# A nanobody against acireductone dioxygenase 3

The binder covered a face of acireductone dioxygenase 3, a flowering-plant protein, made of β-strands bordered by loops and helices, with hydrophobic side chains set among charged ones. All structures and binding outcomes described here were computed, and none was measured.

Target sequence: MGEVVKDGREEVIQAWYMDDSEEDQRLPHHKDPKEFLSLDKLAELGVLSWRLDADNYETDEDLKKIRESRGYSYMDFCEVCPEKLPNYEVKVKSFFEEHLHTDEEIRYCVAGSGYFDVRDRNEAWIRVWVKKGGMIVLPAGIYHRFTVDSDNYIKAMRLFVGEPVWTPYNRPHDHLPARKEYIDNFVKVNEGGVIDASA

Starting nanobody (VHH): QVQLVESGGGLVQPRGSLRLSCAASGFTVSDNNVSWYRQAPGKEREMVSTIKVDGGRTNYSDSVKGRFTISRDNAKNTVYLHMNSLKPEDTAVYYCNARYFNEEPWGQGTQVTVSS

Predicted starting complex, target first:
């Protein structure tokens, strides 16, 4: 029997295929039975992840190394909760509209938790649950959406290369160069969708 | 709900000093970049100083470098502008501004007048 190596990132980031329920977006939406996927499989879609020391982010050398190697020179915080975000329900619905950005989306949960949903190559929704200590990077051009979970609270560090451009492009925006590059790098590379891509 | 309130302006003689305050409510000043701007009569609003989230790093326009200091008191949720060696050309309405989500809340401003 082979040794199973525990992925320490799974203490703060878990991913699963979503059911097709239209119930409250803040519910987990697990299939029955639950259908988890590894963070390495998520990385095949271009989604990167780390477990970091959120209590000590100001002095965390691992965070510093990530920022330096990837050029994340900009930083701020975003706190999503009913008490602190004006027009909370409107904004939470807006975050949940499926969209892409032409730059990476880099979010590091320093308190609370939330869901980042992404599509797999077959257009199935994957829900990524990010808790305190979890950092994820969504690649430019990936269609995604965000919601808080039923605790209605997340505080996230937002990172960016240079001055941020937060513009969302609601689906469909398949003509954008960032979308075409995402498809080439992460969808057409895999053999399952090849007829259109000629791999 | 999100609000910035400037205070501490007034009339001061040349080479004098003032401390401006920017008190925030509805959001945390240490989570956001906060800047001081000023607008003299008939001129465009110009950046004076910024305090960044990242390490509390500060930036100053050339016209105020060495004379003004920006600081933050997280317990009071307040950003300060310490102005020393004031000159008549520093006369302006001073505004604080933050980048909060996709918004840029502004205060209503506080008048600084440096008499000649």
């Amino acid at each position: 029997m082979g040794e199973v190596v525990k992925d320490g990132r799974e203490e703060v980031i878990q991913a699963w295929y979503m059911d097709d329920s239209e119930e409250d977006q803040r519910l987990p939406h697990h299939k029955d039975p639950k259908e988890f996927l590894s963070l390495d499989k998520l990385a095949e879609l271009g989604v990167l992840s780390w477990r970091l020391d959120a209590d000590n982010y100001e002095t965390d050398e691992d965070l510093k190394k990530i920022r330096e190697s990837r050029g994340y020179s900009y930083m701020d915080f975003c706190e999503v909760c009913p008490e602190k975000l004006p027009n909370y329900e409107v904004k939470v619905k807006s975050f949940f509209e499926e969209h892409l950005h032409t730059d990476e989306e880099i979010r590091y949960c320093v308190a609370g938790s939330g869901y980042f949903d992404v599509r797999d190559r077959n257009e199935a929704w994957i829900r990524v649950w990010v808790k305190k200590g979890g950092m994820i990077v969504l690649p430019a051009g990936i269609y995604h959406r965000f919601t808080v979970d039923s605790d209605n609270y997340i505080k996230a560090m937002r990172l960016f290369v240079g001055e941020p451009v937060w513009t969302p492009y609601n689906r469909p925006h398949d003509h954008l160069p960032a979308r075409k590059e995402y498809i080439d790098n992460f969808v057409k590379v895999n053999e399952g969708g090849v007829i259109d891509a000629s791999a | 709900q999100v609000q910035l309130v400037e205070s501490g302006g007034g009339l001061v003689q040349p080479r004098g000093s003032l401390r401006l305050s920017c008190a925030a409510s509805g959001f945390t000043v240490s989570d956001n970049n906060v800047s001081w701007y000023r607008q003299a009569p008939g001129k465009e609003r110009e950046m004076v100083s910024t305090i960044k989230v990242d390490g509390g790093r500060t930036n100053y326009s050339d016209s105020v470098k060495g004379r003004f200091t920006i600081s933050r008191d997280n317990a009071k949720n307040t950003v300060y502008l310490h102005m020393n060696s004031l000159k008549p050309e520093d006369t302006a309405v001073y505004y604080c501004n933050a980048r909060y989500f996709n918004e840029e809340p502004w205060g209503q401003g506080t008048q600084v007048t440096v008499s000649s």

Numbering runs sequentially along each chain and follows no antibody scheme. Every edit was to the binder, and each variant was compared with the working design, the best one up to that point.

## The central strand and its charged borders

N32T, in CDR1, was predicted to be advantageous and entered the working design. The asparagine had grazed target F77, the threonine grazed D76 instead, and binder N102 lost its contact with target W166. These contacts did not explain the gain, although a β-branched residue might help shape the loop.

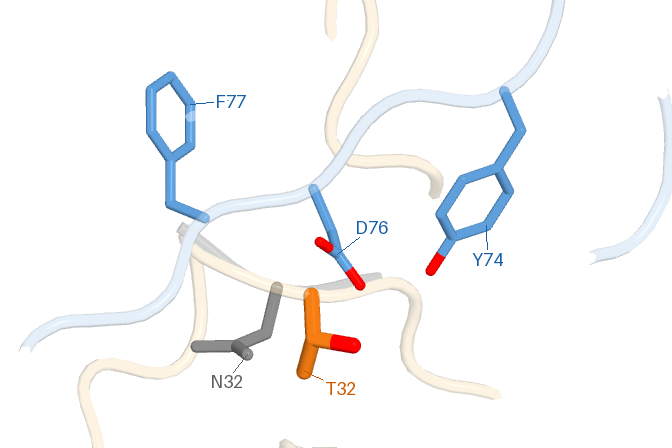
N32T near target Y74, D76 and F77, with the old side chain gray, the new one orange and target residues blue. The close-ups each come from a single predicted structure, whose polar contacts are dashed; a bond that most other predictions lack is treated as absent in the text.

Combining D54F in CDR2 with R99K and E103A in CDR3 was predicted to be severely damaging, and the variant could not be placed reliably on the target. Binder D54 had formed a salt bridge with target R67 and rested against M75, while binder E103 had paired with target K91. Binder R99 had only brushed target E163, P164 and W166. Removing both carboxylates was a plausible cause, but no edit was isolated.

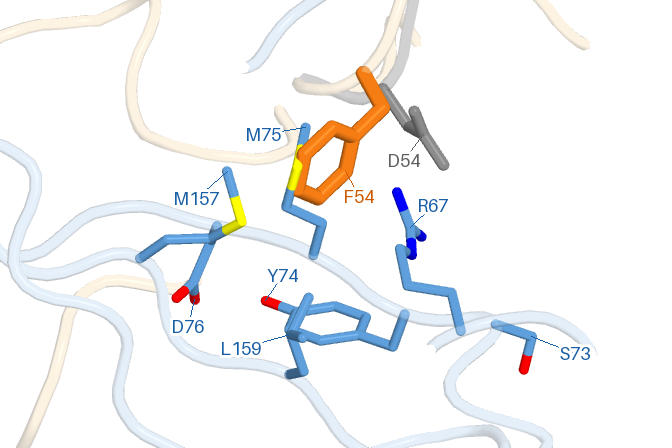
D54F, overlaid on the earlier design's pose, near target R67, M75 and D76.

The CDR1 pair T28S and T32K was also predicted to do heavy damage, leaving no dependable binding mode. Binder T28 had lightly touched target E79 and K84, and T32 had skimmed D76. With so little direct contact at stake, the cause may have been altered loop shape or poor room for a long lysine.

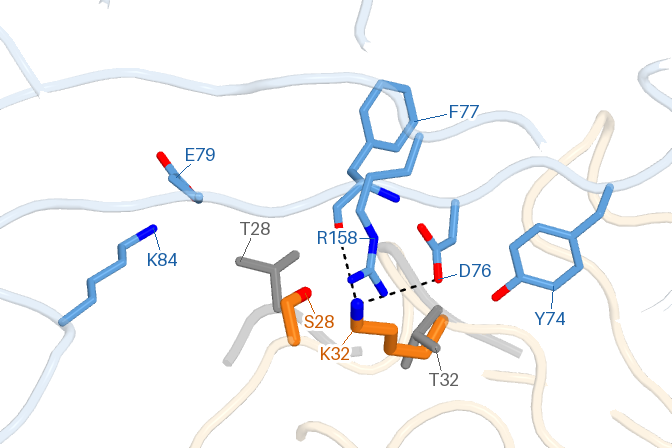
T32K and T28S near target D76, E79 and K84.

D31Y in CDR1 with K52Y in CDR2 was predicted to be advantageous, and both were carried forward. Binder D31 had formed a salt bridge with target K155 but sat close to the like-charged E79. Tyrosine lay against both and hydrogen-bonded to each, while keeping the packing and backbone hydrogen bond with target F77. Neither residue at binder position 52 made a steady contact. Relief of repulsion at position 31 was a possible explanation, but the credit could not be divided.

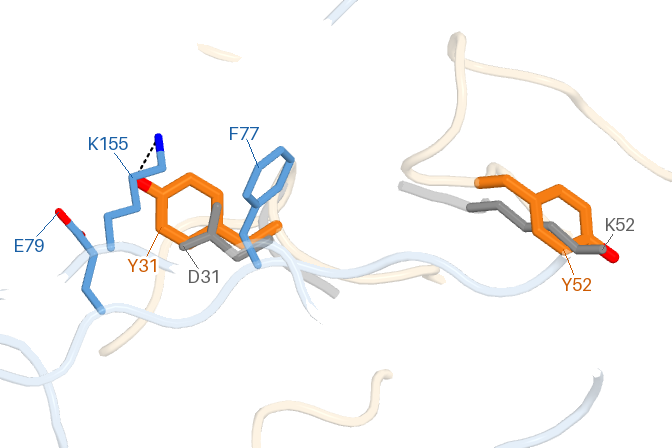
D31Y and K52Y, shown with target F77, E79 and K155.

## CDR3, CDR1 and the surface around target C78

For Y31H together with R99F and Y100S in CDR3, the prediction was severe damage, with no reliable model of the complex. Histidine might not have reproduced the bonds from binder Y31 to target E79 and K155. Phenylalanine removed a positive charge near target E163, and serine removed the ring that had rested on target C78. Any of these could have mattered.

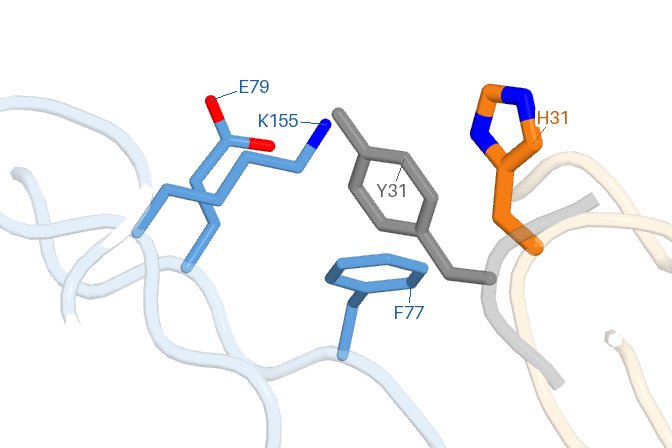
Y31H near target F77, E79 and K155.

Y31H with Y100R and F101S was likewise predicted to be strongly damaging, and its position on the target was unresolved. Besides changing binder Y31, it removed both CDR3 rings. Binder Y100 had covered target C78, and F101 had nestled among C78, V80, L85 and F95. A small polar serine would be a poor match for that hydrophobic patch, though its share of the loss was unknown.

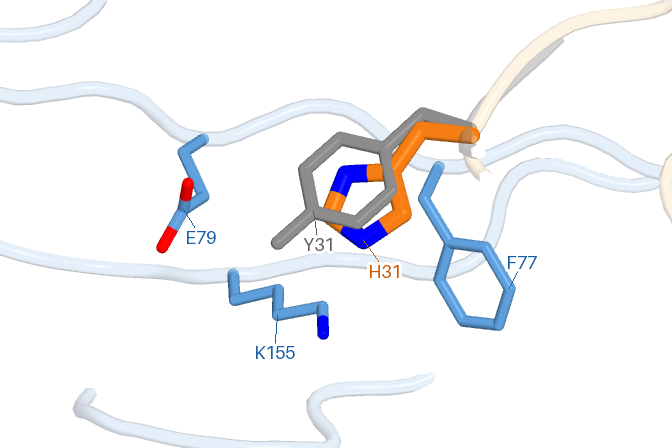
Y31H, overlaid on the earlier design's pose, beside target F77, E79 and K155.

Y100R alone was predicted to be severely damaging, again without a trustworthy binding mode. This edit was therefore sufficient to produce a loss like the preceding one. It exchanged the ring on target C78 for a flexible, positive side chain near target K84 and R158, so lost packing and repulsion were both plausible.

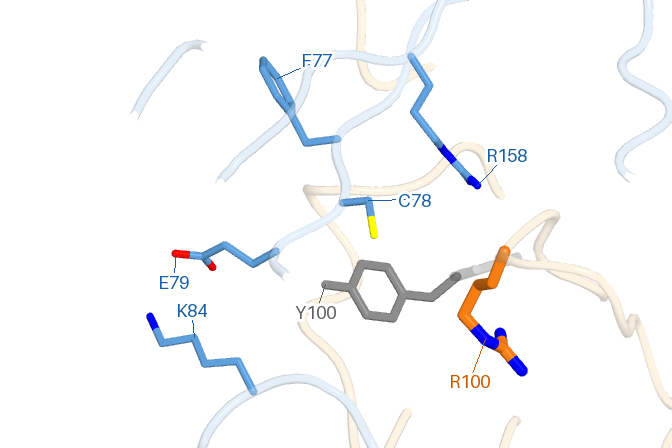
Y100R among target C78, E79, K84 and R158.

The reversion T32N, paired with N33S in CDR1, was predicted to be highly damaging and gave no settled placement. Binder T32 had no steady target contact in the working design, and N33 only brushed target Y74 and M75. The contacts offered little explanation, leaving an effect on loop shape as a possibility.

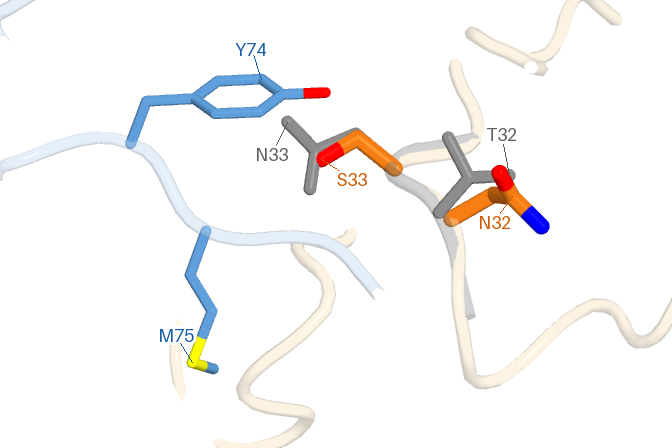
N33S and T32N, overlaid on the earlier design's pose, with target Y74 and M75.

F101Y was predicted to be damaging, though less so than the earlier losses. The tyrosine stayed against target C78 and L85 and gained a hydrogen bond to the backbone of E79, but lost the contacts phenylalanine had made with V80 and F95. The new bond apparently did not repay the poorer hydrophobic fit.

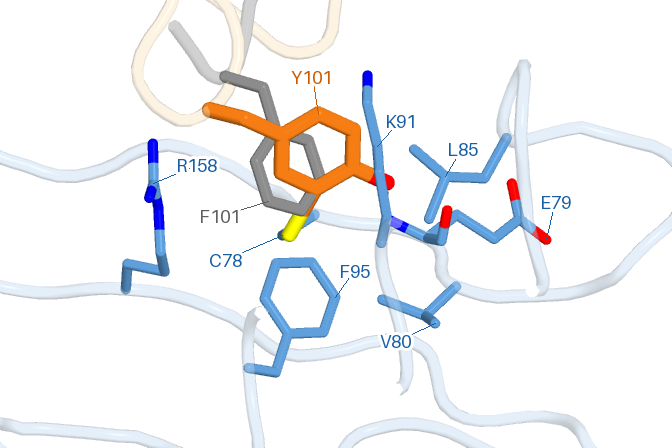
F101Y among target C78, E79, V80, L85 and F95.

## Target Y74, E163 and the surrounding contacts

N33S by itself was predicted to be tolerated, with about the same result as the working design, which stayed unchanged. Where asparagine had grazed target Y74 and M75, serine hydrogen-bonded to Y74. Binder Y52 also came to lie against target Y74 and E163, hydrogen-bonding to the latter, yet these additions brought no clear gain. The result pointed to T32N, alone or in combination, as the problem in the earlier pair.

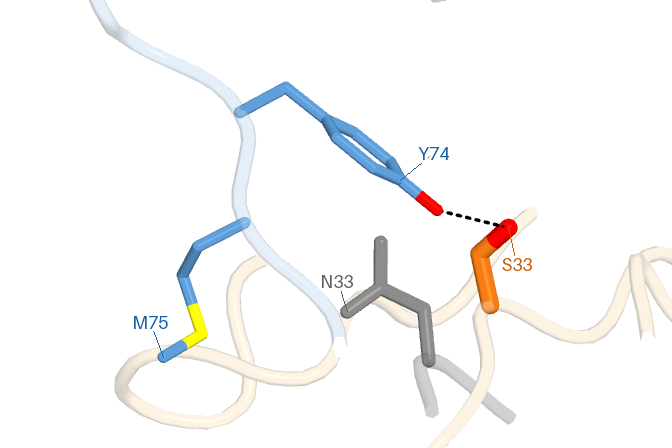
N33S beside target Y74 and M75.

Y31D, N33S and the CDR3 edit E104R were together predicted to be advantageous, and all entered the working design. Binder D31 regained its salt bridge with target K155, despite the nearby E79, and kept its hold on F77. Binder S33 touched and hydrogen-bonded to target Y74, and Y52 again engaged Y74 and E163. Position 104 made no steady contact as either residue. Since N33S alone had been neutral, the gain seemed to need Y31D, E104R or both. Tyrosine at position 31 was evidently dispensable here.

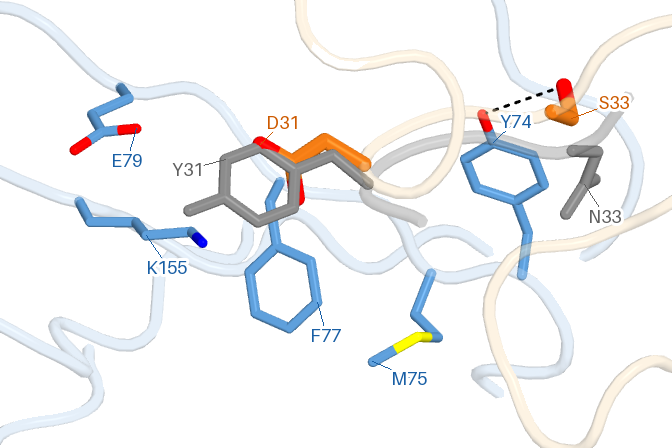
Y31D and N33S near target Y74, F77, E79 and K155.

T32S with Y52W was predicted to be strongly damaging. Serine lost the threonine's light contacts with target Y74 and D76. Tryptophan still lay on Y74 but no longer touched or bonded to E163, and binder S33 lost its hold on Y74. New hydrogen bonds from binder Y100 to the target K84 backbone and from binder N102 to target R158 did not compensate. The larger ring may have disturbed the arrangement around Y74, but T32S could also have contributed.

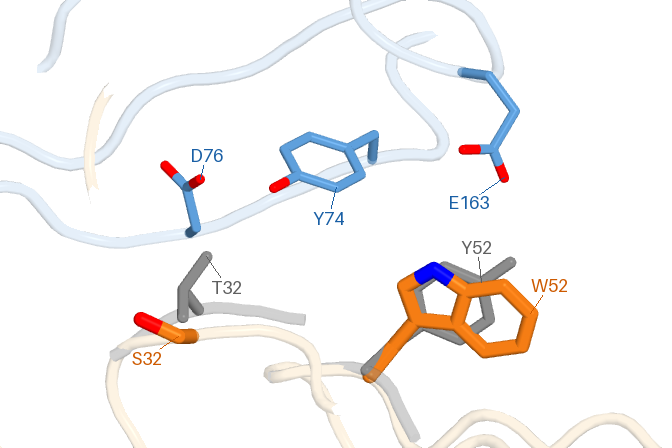
Y52W and T32S near target Y74, D76 and E163.

Severe damage was predicted for S33R, F101Y and E103Y together, and no convincing complex emerged. The edits put a long arginine where binder S33 had bonded to target Y74, repeated the unfavorable hydroxyl at the hydrophobic patch, and removed the salt bridge to target K91. Their separate costs could not be established.

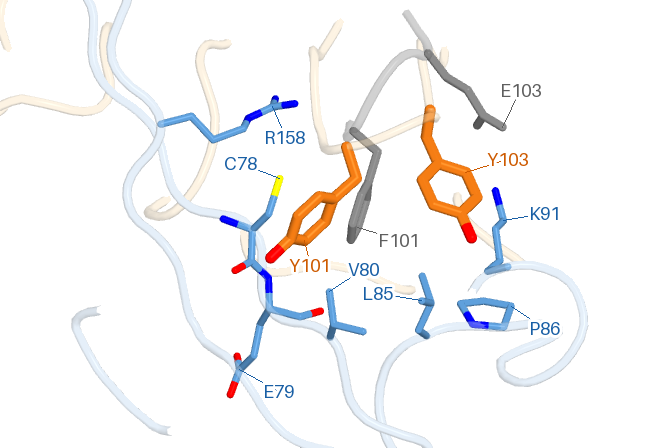
F101Y and E103Y, overlaid on the earlier design's pose, near target C78, V80, L85 and K91.

V53M, in CDR2, was predicted to be highly damaging on its own, leaving the binder without a reliable placement. Valine had sat against target M75, D76 and F77. Methionine is also hydrophobic, so the loss suggested that this site favored a short, branched shape.

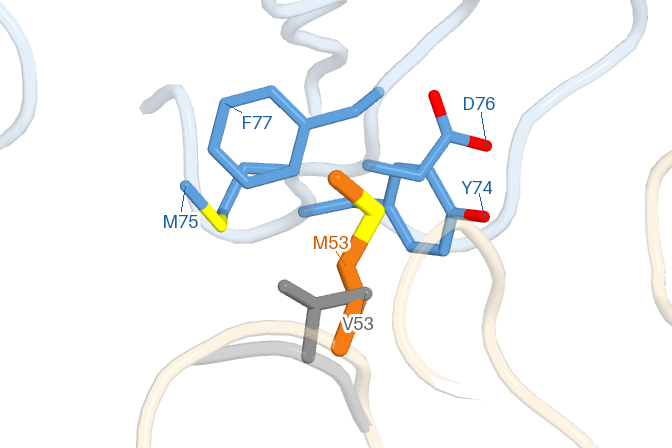
V53M, overlaid on the earlier design's pose, beside target M75, D76 and F77.

Y52F was predicted to be severely damaging as well. The ring remained on target Y74, but both the packing and the hydrogen bond with E163 disappeared. Because only a hydroxyl was removed, this was strong evidence for that bond's importance, consistent with its loss in the tryptophan variant.

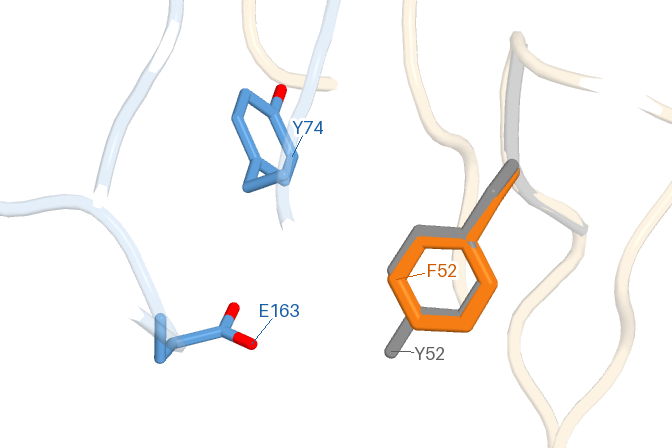
Y52F with target Y74 and E163.

## The whole interface

The best design overall came from the Y31D, N33S and E104R variant and differed from the start by N32T, N33S, K52Y and E104R. It was predicted to bind far better than the starting nanobody, with moderate confidence in the modelled interface.

Final sequence: QVQLVESGGGLVQPRGSLRLSCAASGFTVSDTSVSWYRQAPGKEREMVSTIYVDGGRTNYSDSVKGRFTISRDNAKNTVYLHMNSLKPEDTAVYYCNARYFNERPWGQGTQVTVSS

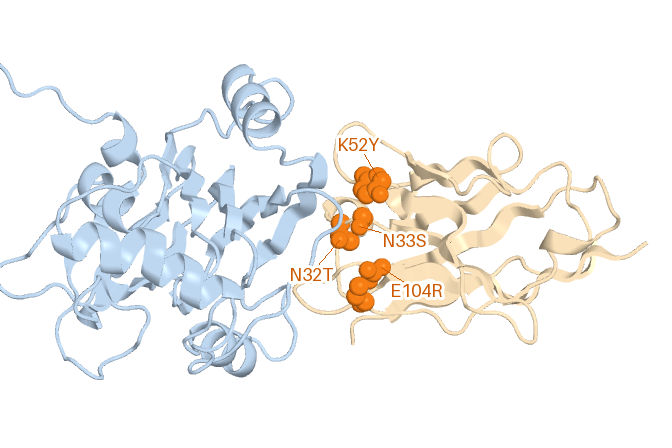
The final complex, with the target pale blue, the binder pale orange and side chains that differ from the start as orange spheres.

The predictions favored a binder with phenylalanine at 101 in the patch formed by target C78, V80, L85 and F95, tyrosine beside it at 100, and a compact valine at 53 against target M75 to F77. Target Y74 and E163 were best served by binder Y52, with both its ring and its hydroxyl, accompanied by a small serine at 33. Threonine was favored at 32 despite making little contact, and either aspartate or tyrosine at 31 preserved the backbone bond to target F77.

Around these, the final model paired binder D31, D54, R99 and E103 with target K155, R67, E163 and K91, respectively. Those charges looked worth keeping, although none was tested alone. The predictions argued most clearly against arginine at binder position 100, methionine at 53, adding a hydroxyl at 101 and removing the one at 52.